The target is a phage tail assembly protein from Hyphomicrobiales.

Target sequence: MNKHDLKYPITVNGATISSVTIRRPNGGDMVAIGDQVAELMKFYSSNAKASQEYVLAEAAAKLSGTGTDLEAIAAKMTPPTSAVFSAMVDIASRLAGLGEAAAELDVTDLQDIAGKALNTGEAPGRGTVETGDA

Starting nanobody (VHH), numbered sequentially rather than by an antibody scheme: QLQLVESGGGLVQPGGSLRLSCAASGFSFFFSLDAWVRQPHGKGLEYIATIGFVDGSTWYSDSVKGRFTISRDNAKNTLYLQMNSLKPEDTAMYYCAKTKLALYPDELKTYKGQGTQVTVSS

Predicted starting complex, target first:
């Protein structure tokens, strides 16, 4: 079980929720939200190269103070769609026990909860990762 | 407490090999970009190798391509850098870095360790 303290507490039926417990997914969970997990994997995988470029450029810009257009590199990142947010809400609804209240979460907490849920679960690609071509 | 602890540095002759390790602890996020960066004395940081969170996709700078190999053991939360055919210009402090991927570019956050020194000298 993984606990997450909300940066932005929510109110559900008059009660304040300030933290959630994120459980390890079982097989029934993955039947229910497997497509949503795949949607998040696709989003972050499609943006991995642009994120790498941004991090490299930011590091270079801090040291040189010149010569790097971070906005141009940021523009290569695909913005999240409604499908990405819907996937995060579905994951939090089921694995953080929030049900319909998951839609009330601030986006900051929503993405943190979804990321923690996959870190504790049976997400694809867990285990030893072999190197690519050097 | 989030920690990245590098080890495996040392003194080696040109043409030699070293393997660096980076133990990560306290990180709870899944979507990350793991990297090795180096800083020669008196110079700036240079990203030299990265590895992605799922498919193990890698990138290498031209300065190390073909000589260095990045790998990761997710069960041990450990990142590795195999450095072969070392040259005097590889002398630097070597850091591991972990970047939390995010929905938007300005939310990317990078954590860096304290480094391990690699010295390549005759």

All structures and binding outcomes here are computed predictions, not measurements.

## Trial 1: F29->Y

Binder F29, in the CDR1 loop, only grazes target N119. Changing it to tyrosine is predicted to strengthen binding, and this design becomes the template. Y29 rests against target D112 and K116, while the neighboring binder F30 gains a backbone-to-backbone hydrogen bond with target G115. Binder D73 loses its hydrogen bond to target T128. The hydroxyl probably makes the ring a better fit for this charged patch of helix.

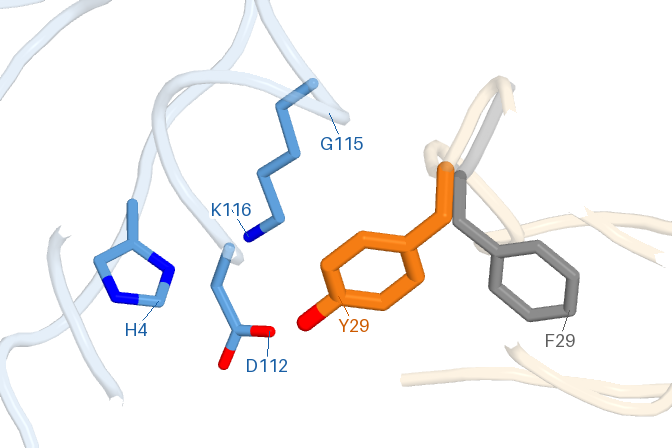
F29->Y, with the old side chain in gray, the new one in orange, and target H4, D112, G115 and K116 in blue. These views use one predicted model apiece and draw its polar contacts as dashes; only those that persist from model to model count as bonds in the text.

## Trial 2: T50->R

At the start of CDR2, binder T50 hydrogen-bonds to target Q52. The arginine variant is predicted to bind far worse, so the template stands. R50 still bonds to Q52, but the binder shifts: its Y47 leaves target V55 and A59, and its F30 loses the bond to target G115. The long, charged side chain may not fit without displacing nearby packing.

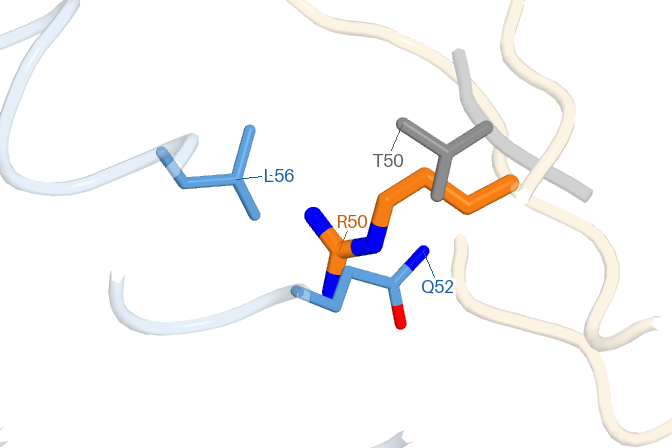
T50->R beside target Q52 and L56.

## Trial 3: F31->V

Binder F31 in CDR1 nestles among target L40, M41, Y44, G115 and L118. Valine is predicted to weaken binding greatly and is not kept. V31 reaches only Y44, the pose moves, and binder Y29 and F30 lose contacts too. A short, branched side chain seems unable to fill this largely hydrophobic pocket between helices.

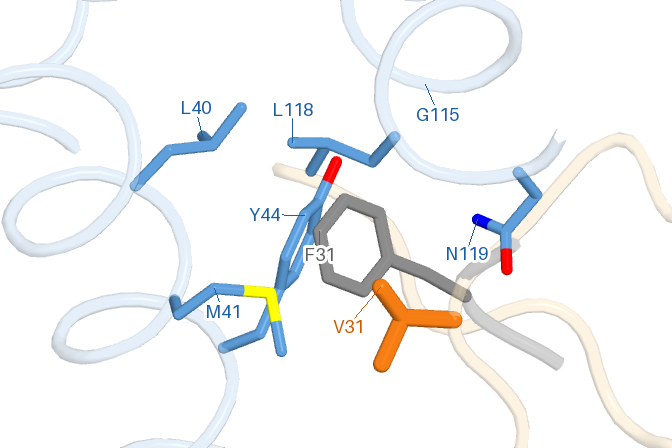
F31->V with target L40, M41, Y44, G115, L118 and N119.

## Trial 4: L108->N

In CDR3, binder L108 lies against target S51 and Y54. With asparagine, the design is predicted to bind better, and the template now carries Y29 and N108. N108 merely brushes target Y54 and V55. Elsewhere, binder S28 gains hydrogen bonds to target N2 and N119, and binder F53 reaches target S45, while some contacts go, including the bond from binder T50 to target Q52. The local contacts do not explain the gain, which may come from these distant adjustments.

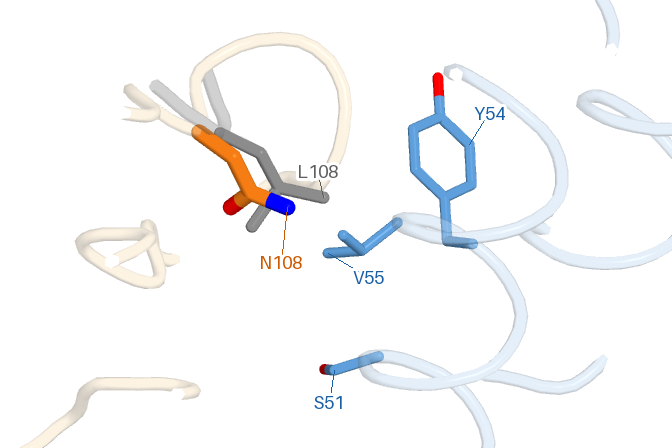
L108->N near target S51, Y54 and V55.

## Trial 5: W59->I

Binder W59, at the far end of CDR2, covers target Q52 and L56. Isoleucine is predicted to weaken binding sharply, so W59 stays. I59 keeps the contact with Q52 but misses L56. The broad indole ring can span a turn of the target helix, a reach that isoleucine apparently lacks despite being hydrophobic.

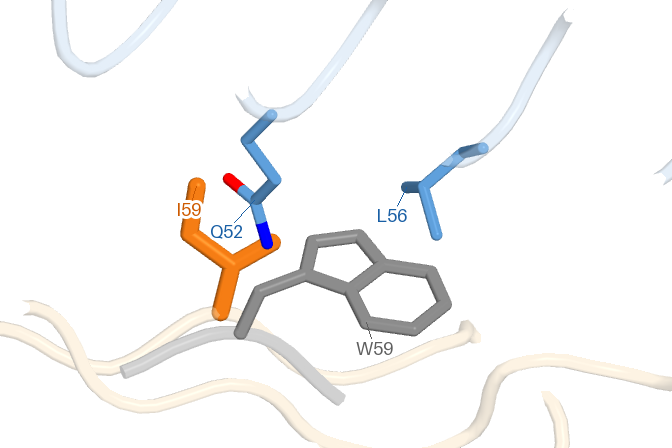
W59->I alongside target Q52 and L56.

## Trial 6: F30->R

Binder F30 touches target M41, L118 and N119, and its backbone bonds to that of target G115. Predicted binding is about the same with arginine, and the template is retained. R30 preserves all of these contacts. Its aliphatic stem plausibly stands in for the ring, and the backbone bond needs no aromatic side chain.

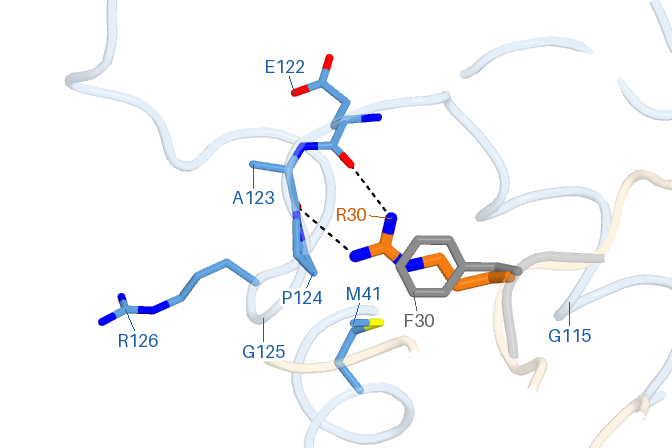
F30->R with target M41, G115 and the stretch from E122 to R126.

## Trial 7: A102->Q

Binder A102 in CDR3 makes only glancing contact with target Y44 and Q111. The mutation is predicted to leave binding essentially unchanged and is not carried forward. Q102 is just as loosely engaged with the same residues, suggesting that the longer side chain has room but finds no useful partner.

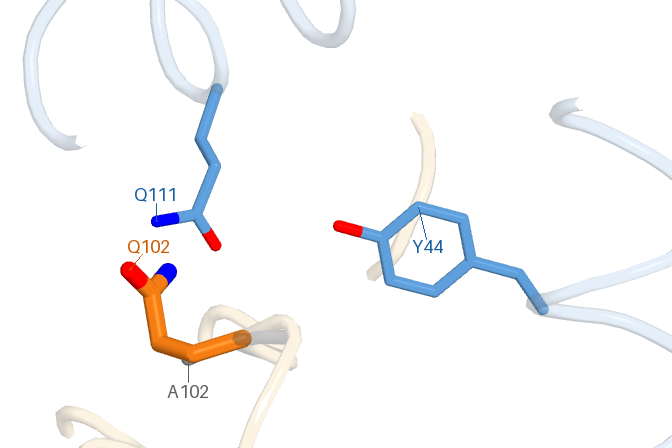
A102->Q next to target Y44 and Q111.

## Trial 8: Y29->G

In the current template, binder Y29 leans on target D112 and G115. The glycine variant is predicted to bind much worse and is dropped. G29 forms backbone hydrogen bonds with target T120 in a shifted pose, but binder S28 loses its bonds to target N2 and N119, as does binder F30 to target G115. Removing the ring and freeing the backbone probably lets CDR1 settle into a less favorable arrangement.

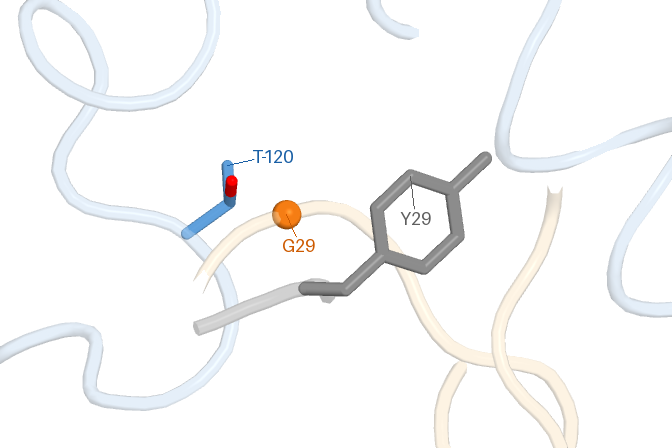
Y29->G near target T120, with the old binder laid onto the new pose.

## Trial 9: L33->T

Binder L33, at the end of CDR1, sits against target Q52 and V55. Threonine is predicted to weaken binding substantially, and the template keeps leucine. T33 has no stable contact with the target, and binder L101 comes away from target S51. Threonine is likely too short and polar to cover this part of the helix.

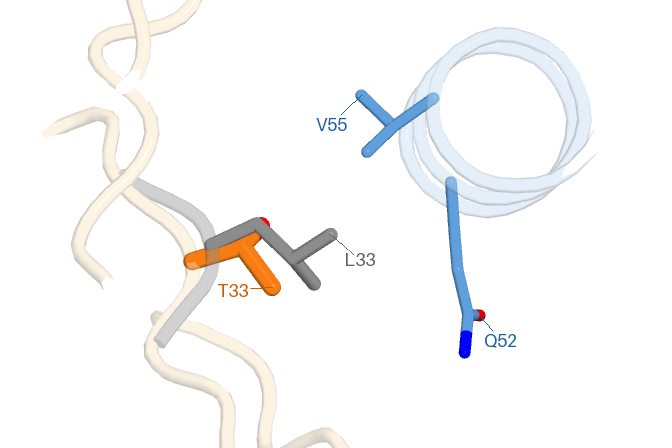
L33->T with target Q52 and V55.

## Trial 10: Y29->F

This mutation removes the hydroxyl from binder Y29, which contacts target D112 and G115, restoring the starting residue with N108 now present. The result is predicted to bind worse, so Y29 remains. F29 makes a backbone hydrogen bond to target N119 in place of the tyrosine's packing, and the template's hydrogen bonds from binder S28 and F30 disappear. As in trial 1, the hydroxyl appears to help position the loop.

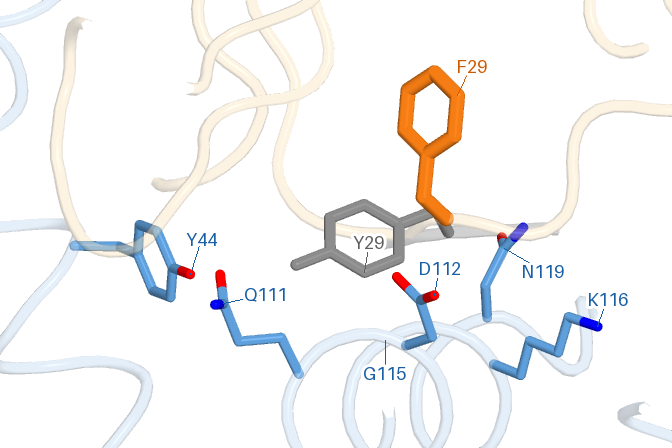
Y29->F among target D112, G115, K116 and N119.

## Trial 11: Y29->N

Asparagine puts a small polar group where binder Y29 meets target D112 and G115. It is predicted to weaken binding, leaving the template as it is. N29 only skims target N119, the pose shifts, and binder S28 and F30 again lose their hydrogen bonds. Taken with glycine and phenylalanine, this suggests that the position needs the ring and the polar tip together.

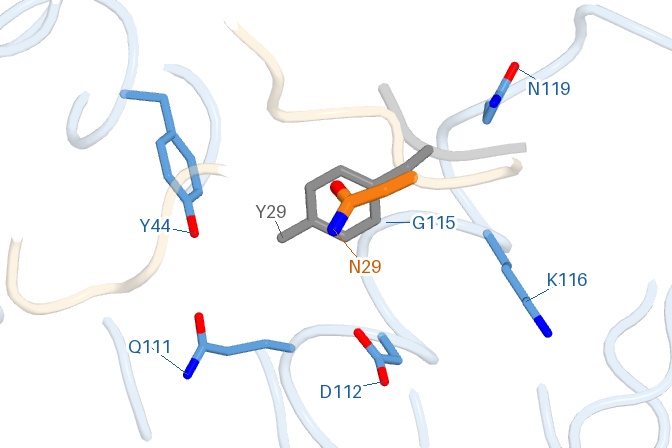
Y29->N with target D112, G115, K116 and N119.

## Trial 12: S28->E

Binder S28 in CDR1 hydrogen-bonds to target N2 and N119. The glutamate variant is predicted to bind about as well, and serine stays. E28 gives up those bonds and lightly touches target N2, G115, K116 and N119. The serine's bonds therefore seem to be worth little alone, and are unlikely to account fully for the outcomes at binder positions 29 and 108.

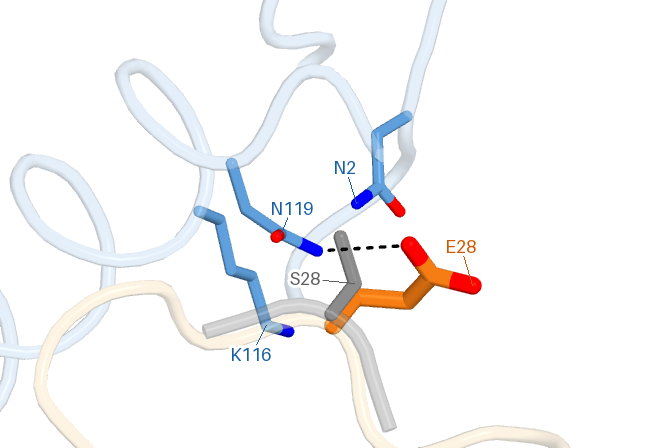
S28->E beside target N2, K116 and N119.

## Trial 13: W59->V

Valine replaces binder W59, the ring that bridges target Q52 and L56. This design is predicted to bind worse and is set aside. Like isoleucine, V59 touches Q52 but not L56, again pointing to insufficient reach. The contacts do not clearly explain why the smaller valine costs less than isoleucine.

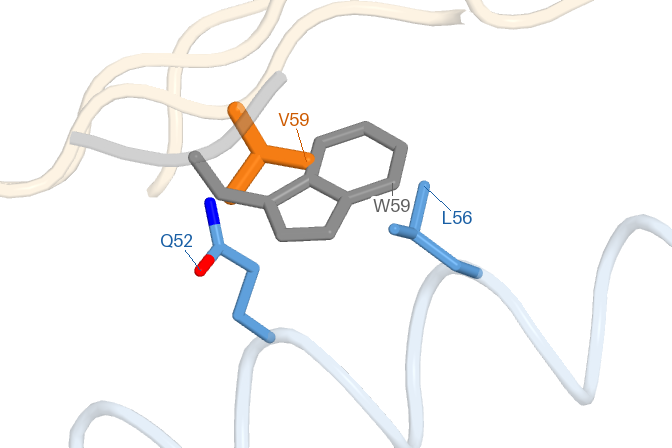
W59->V near target Q52 and L56.

## Trial 14: S28->Y

Here a bulky ring replaces binder S28, the hydrogen-bond partner of target N2 and N119. No appreciable change in binding is predicted, and the template holds. Y28 lies against N2, and binder N74 picks up a contact with target R126. Since serine, glutamate and tyrosine fare alike, this is probably a tolerant edge of the interface.

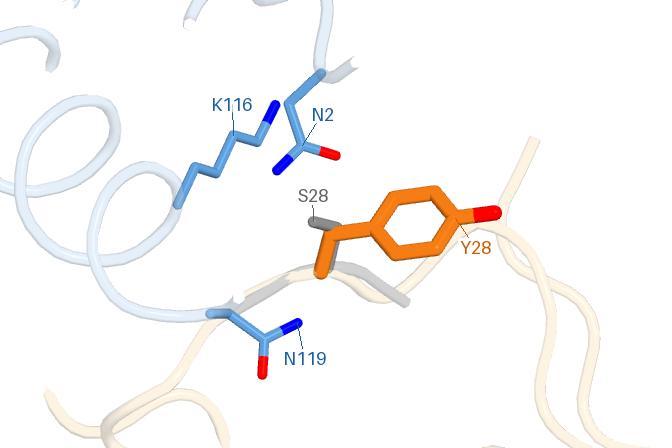
S28->Y with target N2, K116 and N119.

## Trial 15: F53->V

Binder F53 in CDR2 rests on target Y44 and S45. Valine is predicted to make little difference to binding and is not adopted. V53 has no lasting target contact, and binder S28 loses its bond to target N119. The same substitution is very costly at binder F31, so the F53 ring appears to contribute much less, although both touch target Y44.

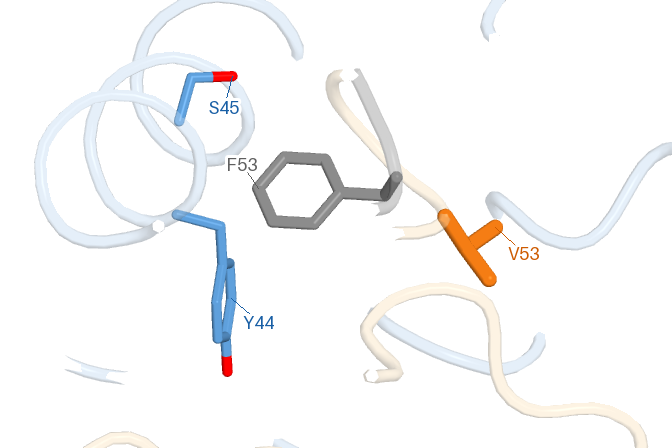
F53->V next to target Y44 and S45.

## Trial 16: L103->F

Binder L103 in CDR3 reaches into a pocket of target F43, P80, F85, M88 and Q111, with a backbone hydrogen bond to Q111. Phenylalanine is predicted to weaken binding, so leucine is kept. F103 retains these contacts and adds target Y44, V84 and V107. The larger ring may crowd a pocket that leucine already fills, as touching more residues need not mean a better fit.

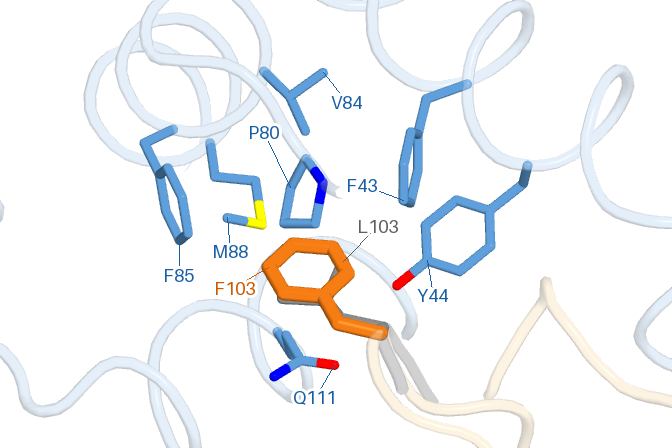
L103->F among target F43, Y44, P80, V84, F85, M88 and Q111.

## Final design

The best design is the template from trial 4, carrying F29->Y and L108->N. It is predicted to bind far better than the starting nanobody, and its interface is modelled with confidence.

Final sequence: QLQLVESGGGLVQPGGSLRLSCAASGFSYFFSLDAWVRQPHGKGLEYIATIGFVDGSTWYSDSVKGRFTISRDNAKNTLYLQMNSLKPEDTAMYYCAKTKLALYPDENKTYKGQGTQVTVSS

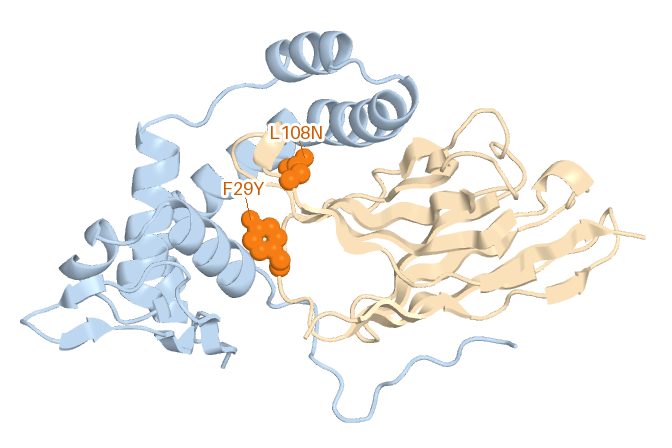
The whole final complex, with the target in pale blue, the binder in pale orange, and the side chains from F29->Y and L108->N as orange spheres.

## What this target wants from a binder

The predictions favor hydrophobic side chains sized to each site. On the binder, that means a large ring at 31 for the pocket around target M41, Y44 and L118, leucine at 33 against target Q52 and V55, and tryptophan at 59 to reach target L56. At binder 103, leucine is preferred to phenylalanine for the pocket around target F43, F85 and M88.

Polarity is favored in particular places. Tyrosine is the best residue tried at binder 29, beside target D112, and asparagine does better than leucine at binder 108, for reasons that remain unclear. Binder positions 28, 30, 53 and 102 tolerate the mutations tried without benefiting. The packing of binder Y47 on the target helix around V55 and the salt bridge from binder K100 to target D112 persist, but their importance is untested.

The predictions argue against shrinking binder residues 29, 31, 33 or 59, enlarging L103, or replacing the compact T50 with arginine.